The target was the bacterial glycine cleavage system H protein.

Target sequence: MNIPAELKYSKEHEWVKVEGNRATIGITDFAQESLGDIVFVELPAVGDELEREETFGVVESVKTASDLYSPVSGKVVEINEEPVDSPEVVNQDPYGKGWMIVIEMTEPAQLDDLMTSEQYKAMVEEGN

Starting minibinder sequence: GFEEVVREVEEFFEEVARGEGYSEEFREEIEYFKRFRRRLVRRVREEEDEGERERLERKYARAFRRVLDILREKKARQ

The predicted pose of the binder on its target:
């Protein structure tokens, strides 16, 4: 199970990469493995404004759908069309090519409520 | 195109219906795919904007082909 040390994590299995006032968001390796083969991804539009814990999209596998939740509040400034066109990249490279949205954070202090990699690892190992 | 892949999906369901001895997991995946197909086909047919409808058709055709590829492989293993 791959859990990069430099990222922050939500309880809903989203990862966050911080670069200045921007956050790149996707789902973790644990999440993609739990879902199985991903076949369908829906993402928001550039310009959409998200509140922390608001759904921003959906991923679907051959047997289930899972909502995607924003770990922090912000405005969508970029979406990744690759998972929309080729959903399997989320299975293959969840932290790289499988990234989903970039938001411009409106409340960067919210990052302090997210988990470190070690905290997330402990949560996943305890809950499973 | 979209209409071609929808026909291909329906043919696949007919093939599965003629078979037996499938695992419970496979049967659940087939039932989910039936709901997935109905939902996405309806979304295309309800879209009044021609440009958006064509975009959805391309997106959903790719999704259907991927699900077909996965489930055909699983069916062969039953």
């Amino acid at each position: 199970m791959n859990i990069p040390a430099e990222l922050k994590y939500s309880k809903e299995h989203e990862w966050v990469k911080v670069e200045g006032n921007r956050a790149t968001i996707g789902i973790t390796d644990f999440a993609q493995e739990s879902l199985g083969d991903i076949v369908f991804v829906e993402l928001p539009a550039v310009g959409d404004e998200l509140e922390r814990e608001e759904t921003f999209g959906v991923v679907e596998s051959v047997k289930t759908a899972s909502d995607l939740y924003s770990p922090v509040s912000g405005k969508v400034v970029e979406i990744n069309e690759e998972p929309v066109d080729s959903p399997e990249v989320v299975n293959q490279d969840p932290y790289g090519k499988g990234w989903m949205i970039v938001i411009e954070m409106t409340e960067p202090a919210q990052l302090d409520d997210l988990m470190t990699s070690e905290q997330y690892k402990a949560m996943v190992e305890e809950g499973n | 195109g979209f209409e071609e892949v929808v026909r291909e999906v329906e043919e696949f369901f007919e093939e599965v219906a003629r078979g037996e001895g499938y695992s419970e997991e496979f049967r659940e995946e087939i039932e989910y795919f039936k709901r997935f197909r109905r939902r996405l086909v309806r979304r295309v047919r309800e879209e009044e904007d021609e440009g958006e409808r064509e975009r959805l058709e391309r997106k959903y055709a790719r999704a259907f082909r991927r699900v077909l590829d996965i489930l055909r492989e699983k069916k062969a293993r039953q």

All structures and binding outcomes described here were computed rather than measured.

The first variant changed binder tyrosine 32 to phenylalanine and arginine 66 to leucine. Tyr32 had hydrogen-bonded to target Glu60 and lain against Val62, Lys63 and Thr64, while Arg66 had engaged target Val39, Glu88 and the Ile38 backbone. The pair was predicted to weaken binding. Phe32 kept the packing and Leu66 met target Val39 and Pro87, but this apparently did not repay the lost polar bonds.

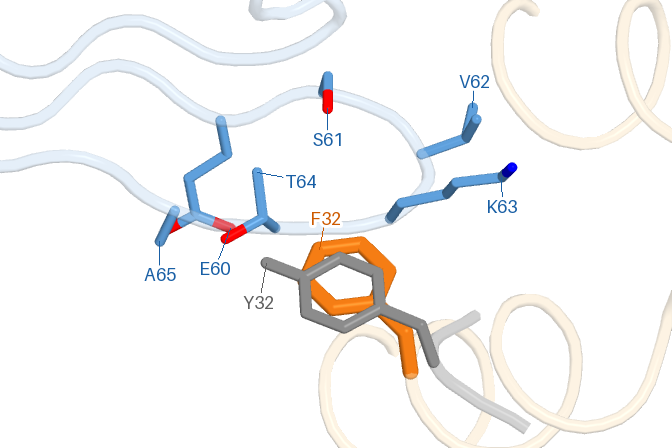
Tyrosine 32 (gray, the old side chain) to phenylalanine (orange, the new), with target Glu60 through Ala65 (blue). In every panel, a dashed line is a polar contact in that particular model; a bond that most other predictions lack is treated as absent in the text.

Glutamate 29 to glycine, arginine 39 to alanine and alanine 63 to valine came next. On the target, the original residues had respectively touched Val62, formed a salt bridge with Glu60, and grazed Val39 and Phe40. This was a far poorer predicted binder. No reliable complex emerged, so the cause remained unresolved.

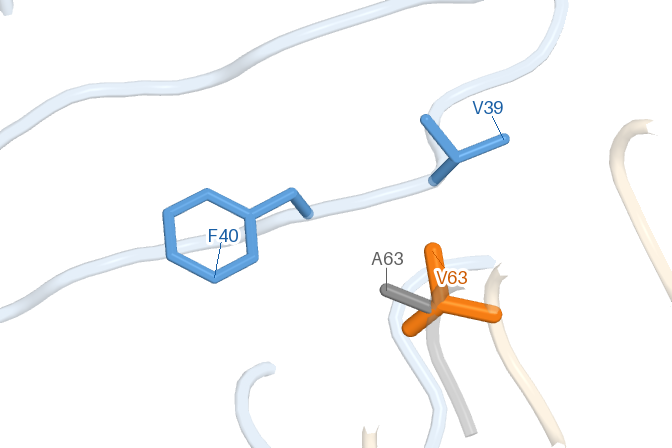
Alanine 63 to valine, with target Val39 and Phe40.

Lysine 59 to serine was paired with arginine 66 to leucine. Lys59 had contacted target Phe40 and formed a salt bridge with Glu42, as Arg66 had with target Glu88. The variant was expected to be a weaker binder. Ser59 only brushed target Val84, and Leu66 again met Val39 and Pro87, probably too little packing to replace the salt bridges.

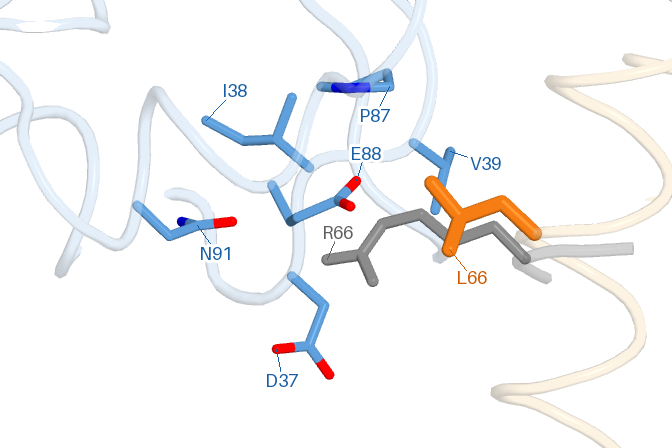
Arginine 66 to leucine, with target residues including Val39, Pro87 and Glu88.

Binder glutamate 29, which rested against target Val62, was mutated to glutamine. This was predicted to diminish binding. Gln29 scarcely reached target Val62 and Lys63, suggesting that the negative charge had helped hold it near this lysine-bearing loop.

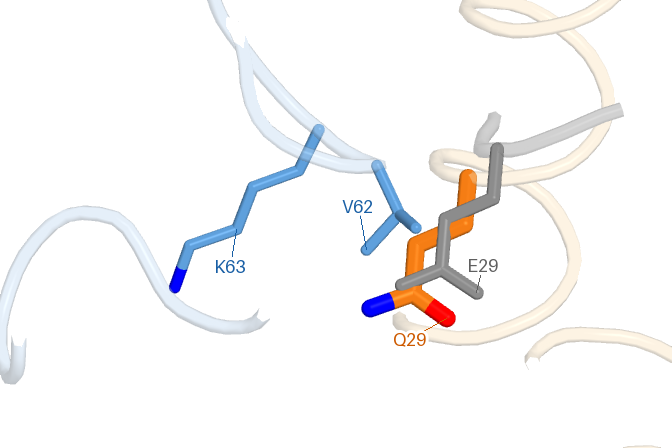
Glutamate 29 to glutamine, with target Val62 and Lys63.

Another variant combined arginine 62 to methionine with isoleucine 70 to phenylalanine. Binder Arg62 had paired with target Asp85, and Ile70 had sat against target Asp37 and Val62. The mutations were predicted to weaken binding greatly. The binder could not be placed with confidence; lost charge or added bulk might have been responsible.

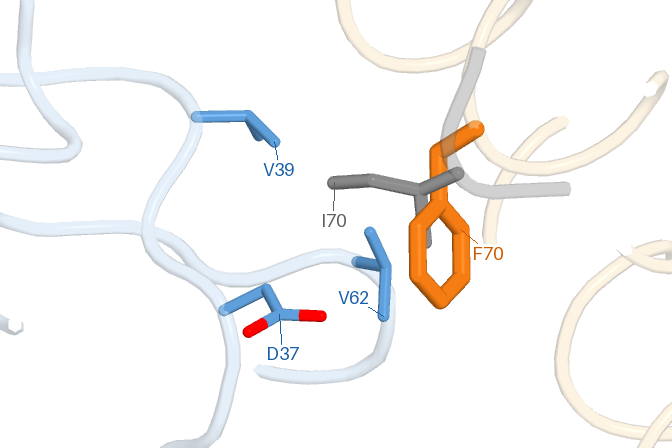
Isoleucine 70 to phenylalanine, with target Asp37, Val39 and Val62.

Arginine 35 to aspartate reversed a charge on the binder's second helix, at a position without lasting target contact. It was predicted to boost binding, and this variant replaced the starting design as the parent sequence. Asp35 also made no steady contact, but binder Tyr32 gained a hydrogen bond to the target's Thr64 backbone. Any benefit was presumably indirect.

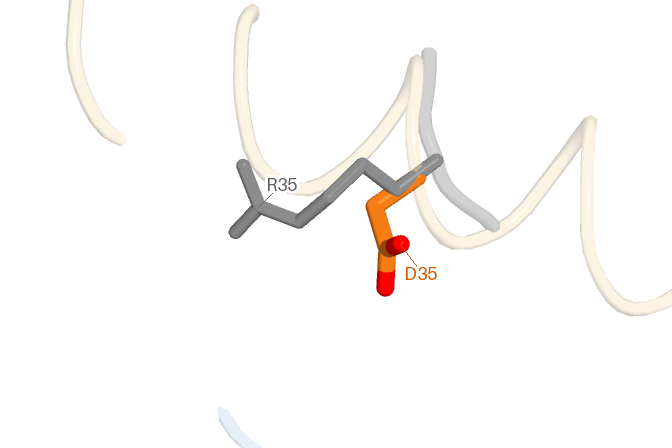
Arginine 35 to aspartate, with no target residue near enough to draw.

Binder arginine 39, the salt-bridge partner of target Glu60, was then mutated to glycine. A much weaker binder was expected. Gly39 had no stable target contact, and glycine's flexibility may also have loosened the helix.

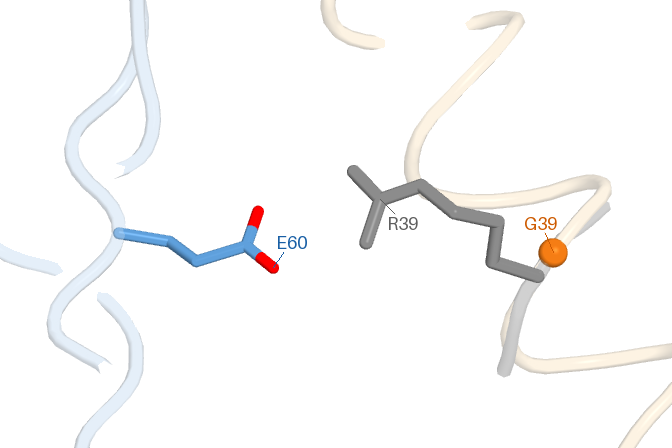
Arginine 39 to glycine, with target Glu60.

Tyrosine 32 to phenylalanine, lysine 59 to isoleucine and arginine 66 to leucine were made together. Tyr32 had contacted target Glu60 and Val62 through Ala65; Lys59, target Phe40, Glu42 and Val84; and Arg66, target Ile38, Val39 and Glu88. The result was a better predicted binder and became the parent sequence. Phe32 lay along target Val62 through Ala65, Ile59 against Val84, and Leu66 against Val39 and Pro87. Because the mutations at 32 and 66 had fared poorly as a pair, nonpolar packing by Ile59 plausibly made the difference, although Asp35 was now present too.

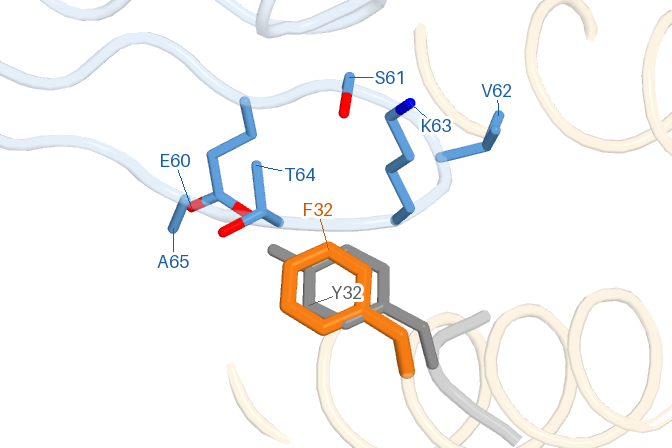
Tyrosine 32 to phenylalanine, with target Glu60 through Ala65.

On the binder's third helix, glutamate 54 to arginine accompanied alanine 63 to serine. Glu54 had lacked a steady partner, and Ala63 had skimmed target Val39 and Phe40. The combination was predicted to strengthen binding, and both mutations entered the parent sequence. Ser63 hydrogen-bonded to the target's Val39 backbone, whereas Arg54 remained unengaged. The small hydroxyl group offered the likelier explanation, though neither mutation was tested alone.

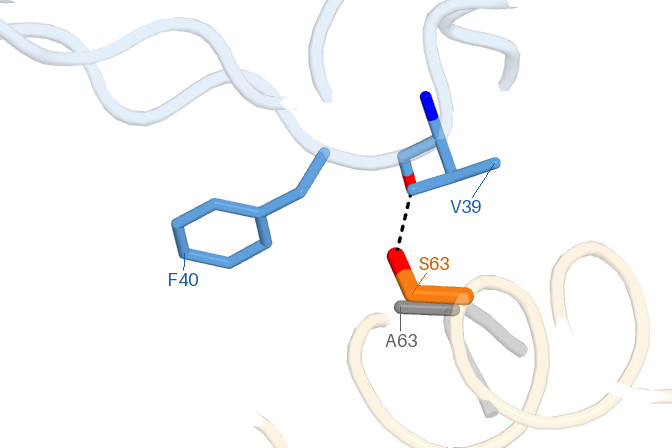
Alanine 63 to serine, with target Val39 and Phe40.

Binder isoleucine 59, in contact with target Val84, was returned to lysine. The reversion was predicted to diminish binding. Lys59 reached target Phe40, Val84 and the Val41 backbone, but binder Arg55 lost its salt bridge to target Glu81, and binder Arg62 traded target Glu88 for Asp85. Isoleucine seemed to suit both the nonpolar Val84 and the surrounding charge pairs better.

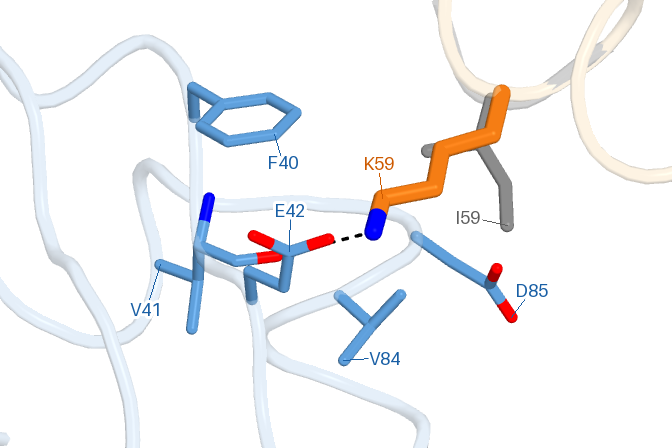
Isoleucine 59 to lysine, with target Phe40, Val41, Glu42, Val84 and Asp85.

Phenylalanine 32 to histidine and tyrosine 60 to lysine altered binder rings that had covered target Val62 through Ala65 and target Phe40, respectively. This variant was expected to be a far weaker binder. His32 kept its packing and added hydrogen bonds to the target backbone, while Lys60 hardly reached target Phe40. Lost aromatic packing was a plausible cause, as was the cost of burying a polar histidine.

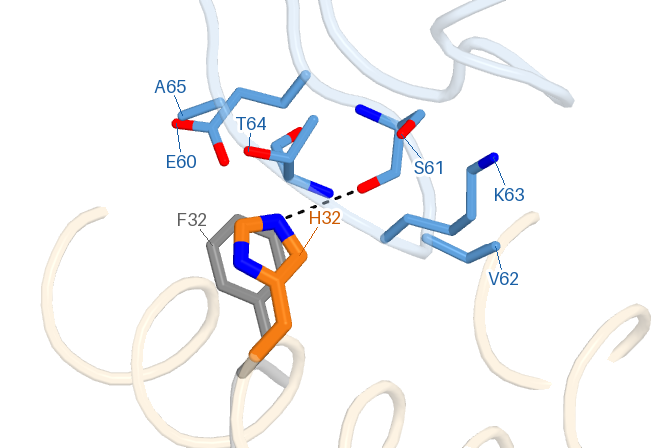
Phenylalanine 32 to histidine, with target Glu60 through Ala65.

The next mutations were phenylalanine 32 to tyrosine, serine 63 to alanine and leucine 66 to arginine. On the target, the outgoing residues had respectively engaged Val62 through Ala65, the Val39 backbone, and Val39 with Pro87. Together the mutations were predicted to diminish binding sharply. Tyr32 regained its bond to target Glu60 and Arg66 paired with target Asp37, but the serine's hydrogen bond vanished, as did contact between binder Val67 and target Val62. The added polar bonds apparently could not offset a poorer fit.

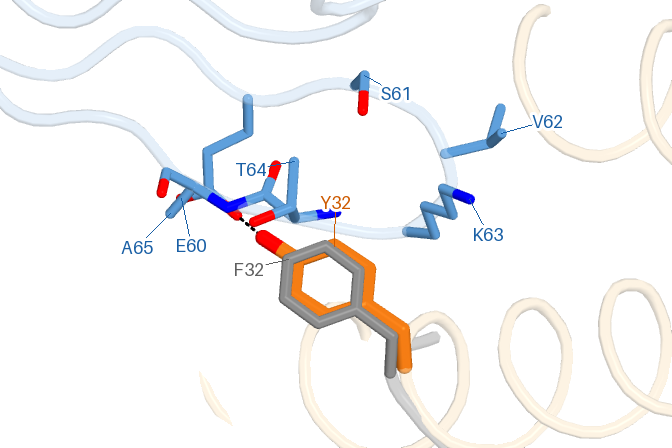
Phenylalanine 32 to tyrosine, with target Glu60 through Ala65.

Phenylalanine 2 to tyrosine was combined with glutamate 29 to valine and leucine 66 to arginine. Phe2 had made no regular target contact, Glu29 had touched target Val62 and Lys63, and Leu66 had touched target Val39 and Pro87. A much poorer predicted binder resulted. Without a dependable model of the complex, contacts could not explain why.

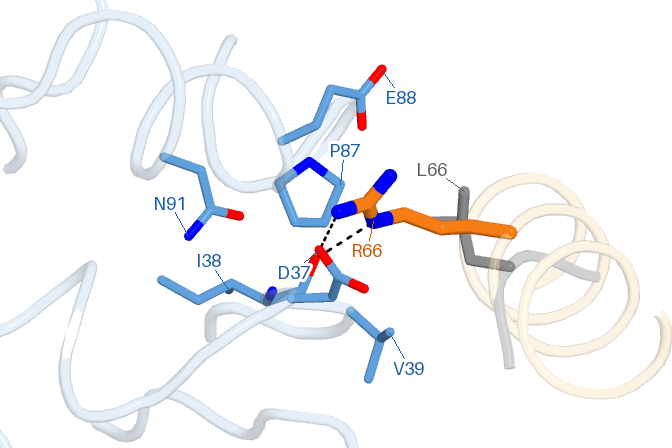
Leucine 66 to arginine, with target residues including Asp37, Val39 and Pro87.

Binder leucine 71, which only grazed target Val62, was changed to isoleucine. This was predicted to weaken binding. Ile71 lost that contact, and binder Phe32 exchanged target Lys63 and Thor64 for Val39 and Ser61. Branching nearer the backbone may have shifted the neighboring packing.

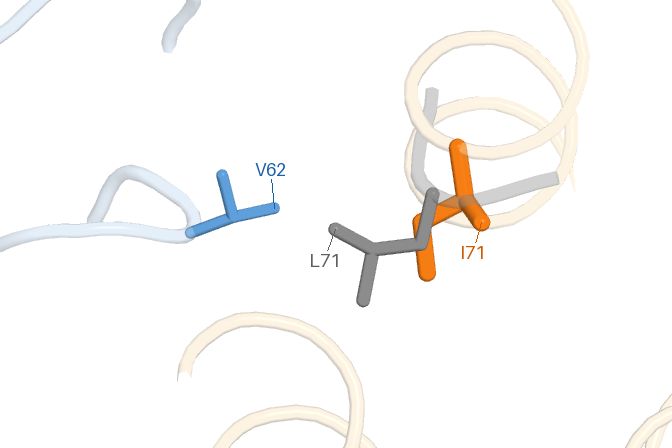
Leucine 71 to isoleucine, with target Val62.

Glutamate 29 to tyrosine, phenylalanine 32 to glutamate and arginine 39 to histidine all fell on the binder's second helix. Glu29 and Phe32 had lain against the target's Val62 and Lys63 loop, and Arg39 had paired with target Glu60. The variant was expected to be a much weaker binder. It had no trustworthy bound arrangement, perhaps because a charge replaced a packing ring and histidine could not sustain the salt bridge.

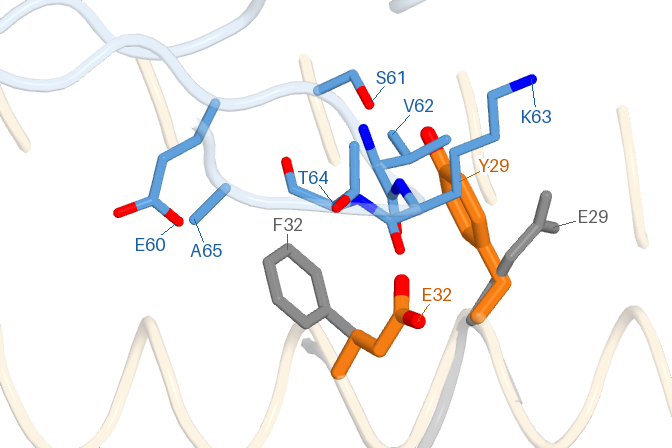
Phenylalanine 32 to glutamate and glutamate 29 to tyrosine, overlaid on the parent's pose with target Glu60 through Ala65.

Valine 67 to asparagine was joined by isoleucine 70 to alanine. Both binder residues had touched target Val62, with Val67 also meeting target Val39 and Ile70 target Asp37. These mutations were predicted to weaken binding severely. No convincing complex was found, possibly because polar or small side chains covered the target's valines poorly.

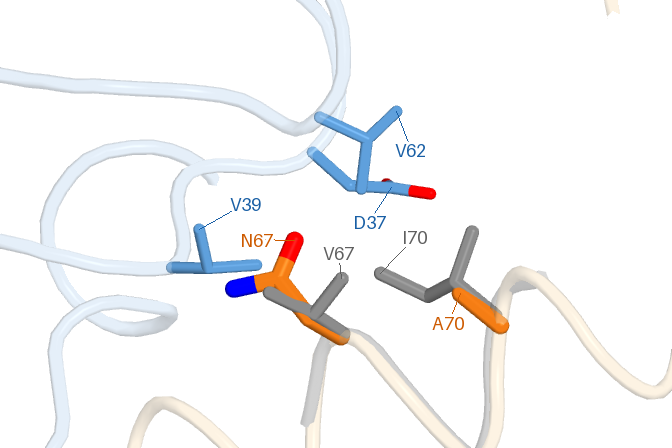
Valine 67 to asparagine and isoleucine 70 to alanine, overlaid on the parent's pose with target Asp37, Val39 and Val62.

The best design carried Phe32, Asp35, Arg54, Ile59, Ser63 and Leu66, and was a far better predicted binder than the start.

Final sequence: GFEEVVREVEEFFEEVARGEGYSEEFREEIEFFKDFRRRLVRRVREEEDEGERRRLERIYARSFRLVLDILREKKARQ

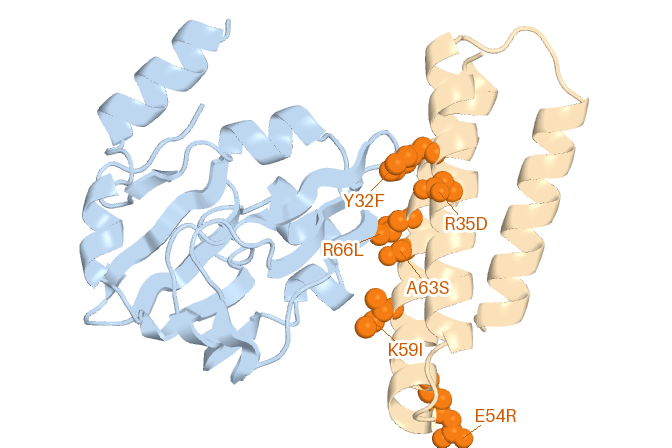
The final complex, with the target pale blue, the binder pale orange and side chains differing from the start as orange spheres.

The predictions favored a largely nonpolar face on the binder's second and third helices. Binder Phe36, Leu40 and Tyr60 surrounded target Phe40, and the ring of binder Phe32 covered target Val62 through Ala65. Aliphatic side chains at binder positions 59, 66, 67 and 70 met target Val84, Pro87, Val39 and Val62, although Phe32 and Leu66 were favored only in combination with Ile59.

The preferred polar groups were a small hydroxyl at binder position 63 for the target's Val39 backbone, glutamate at 29 beside target Lys63, and arginines at 39, 55 and 62 for target Glu60, Glu81 and Glu88. Aspartate was preferred to arginine at 35. Single mutations argued against glycine at 39, glutamine at 29, lysine at 59 and isoleucine at 71. Combined mutations argued, less specifically, against putting small, polar or charged residues in place of binder Phe32, Tyr60, Val67 and Ile70.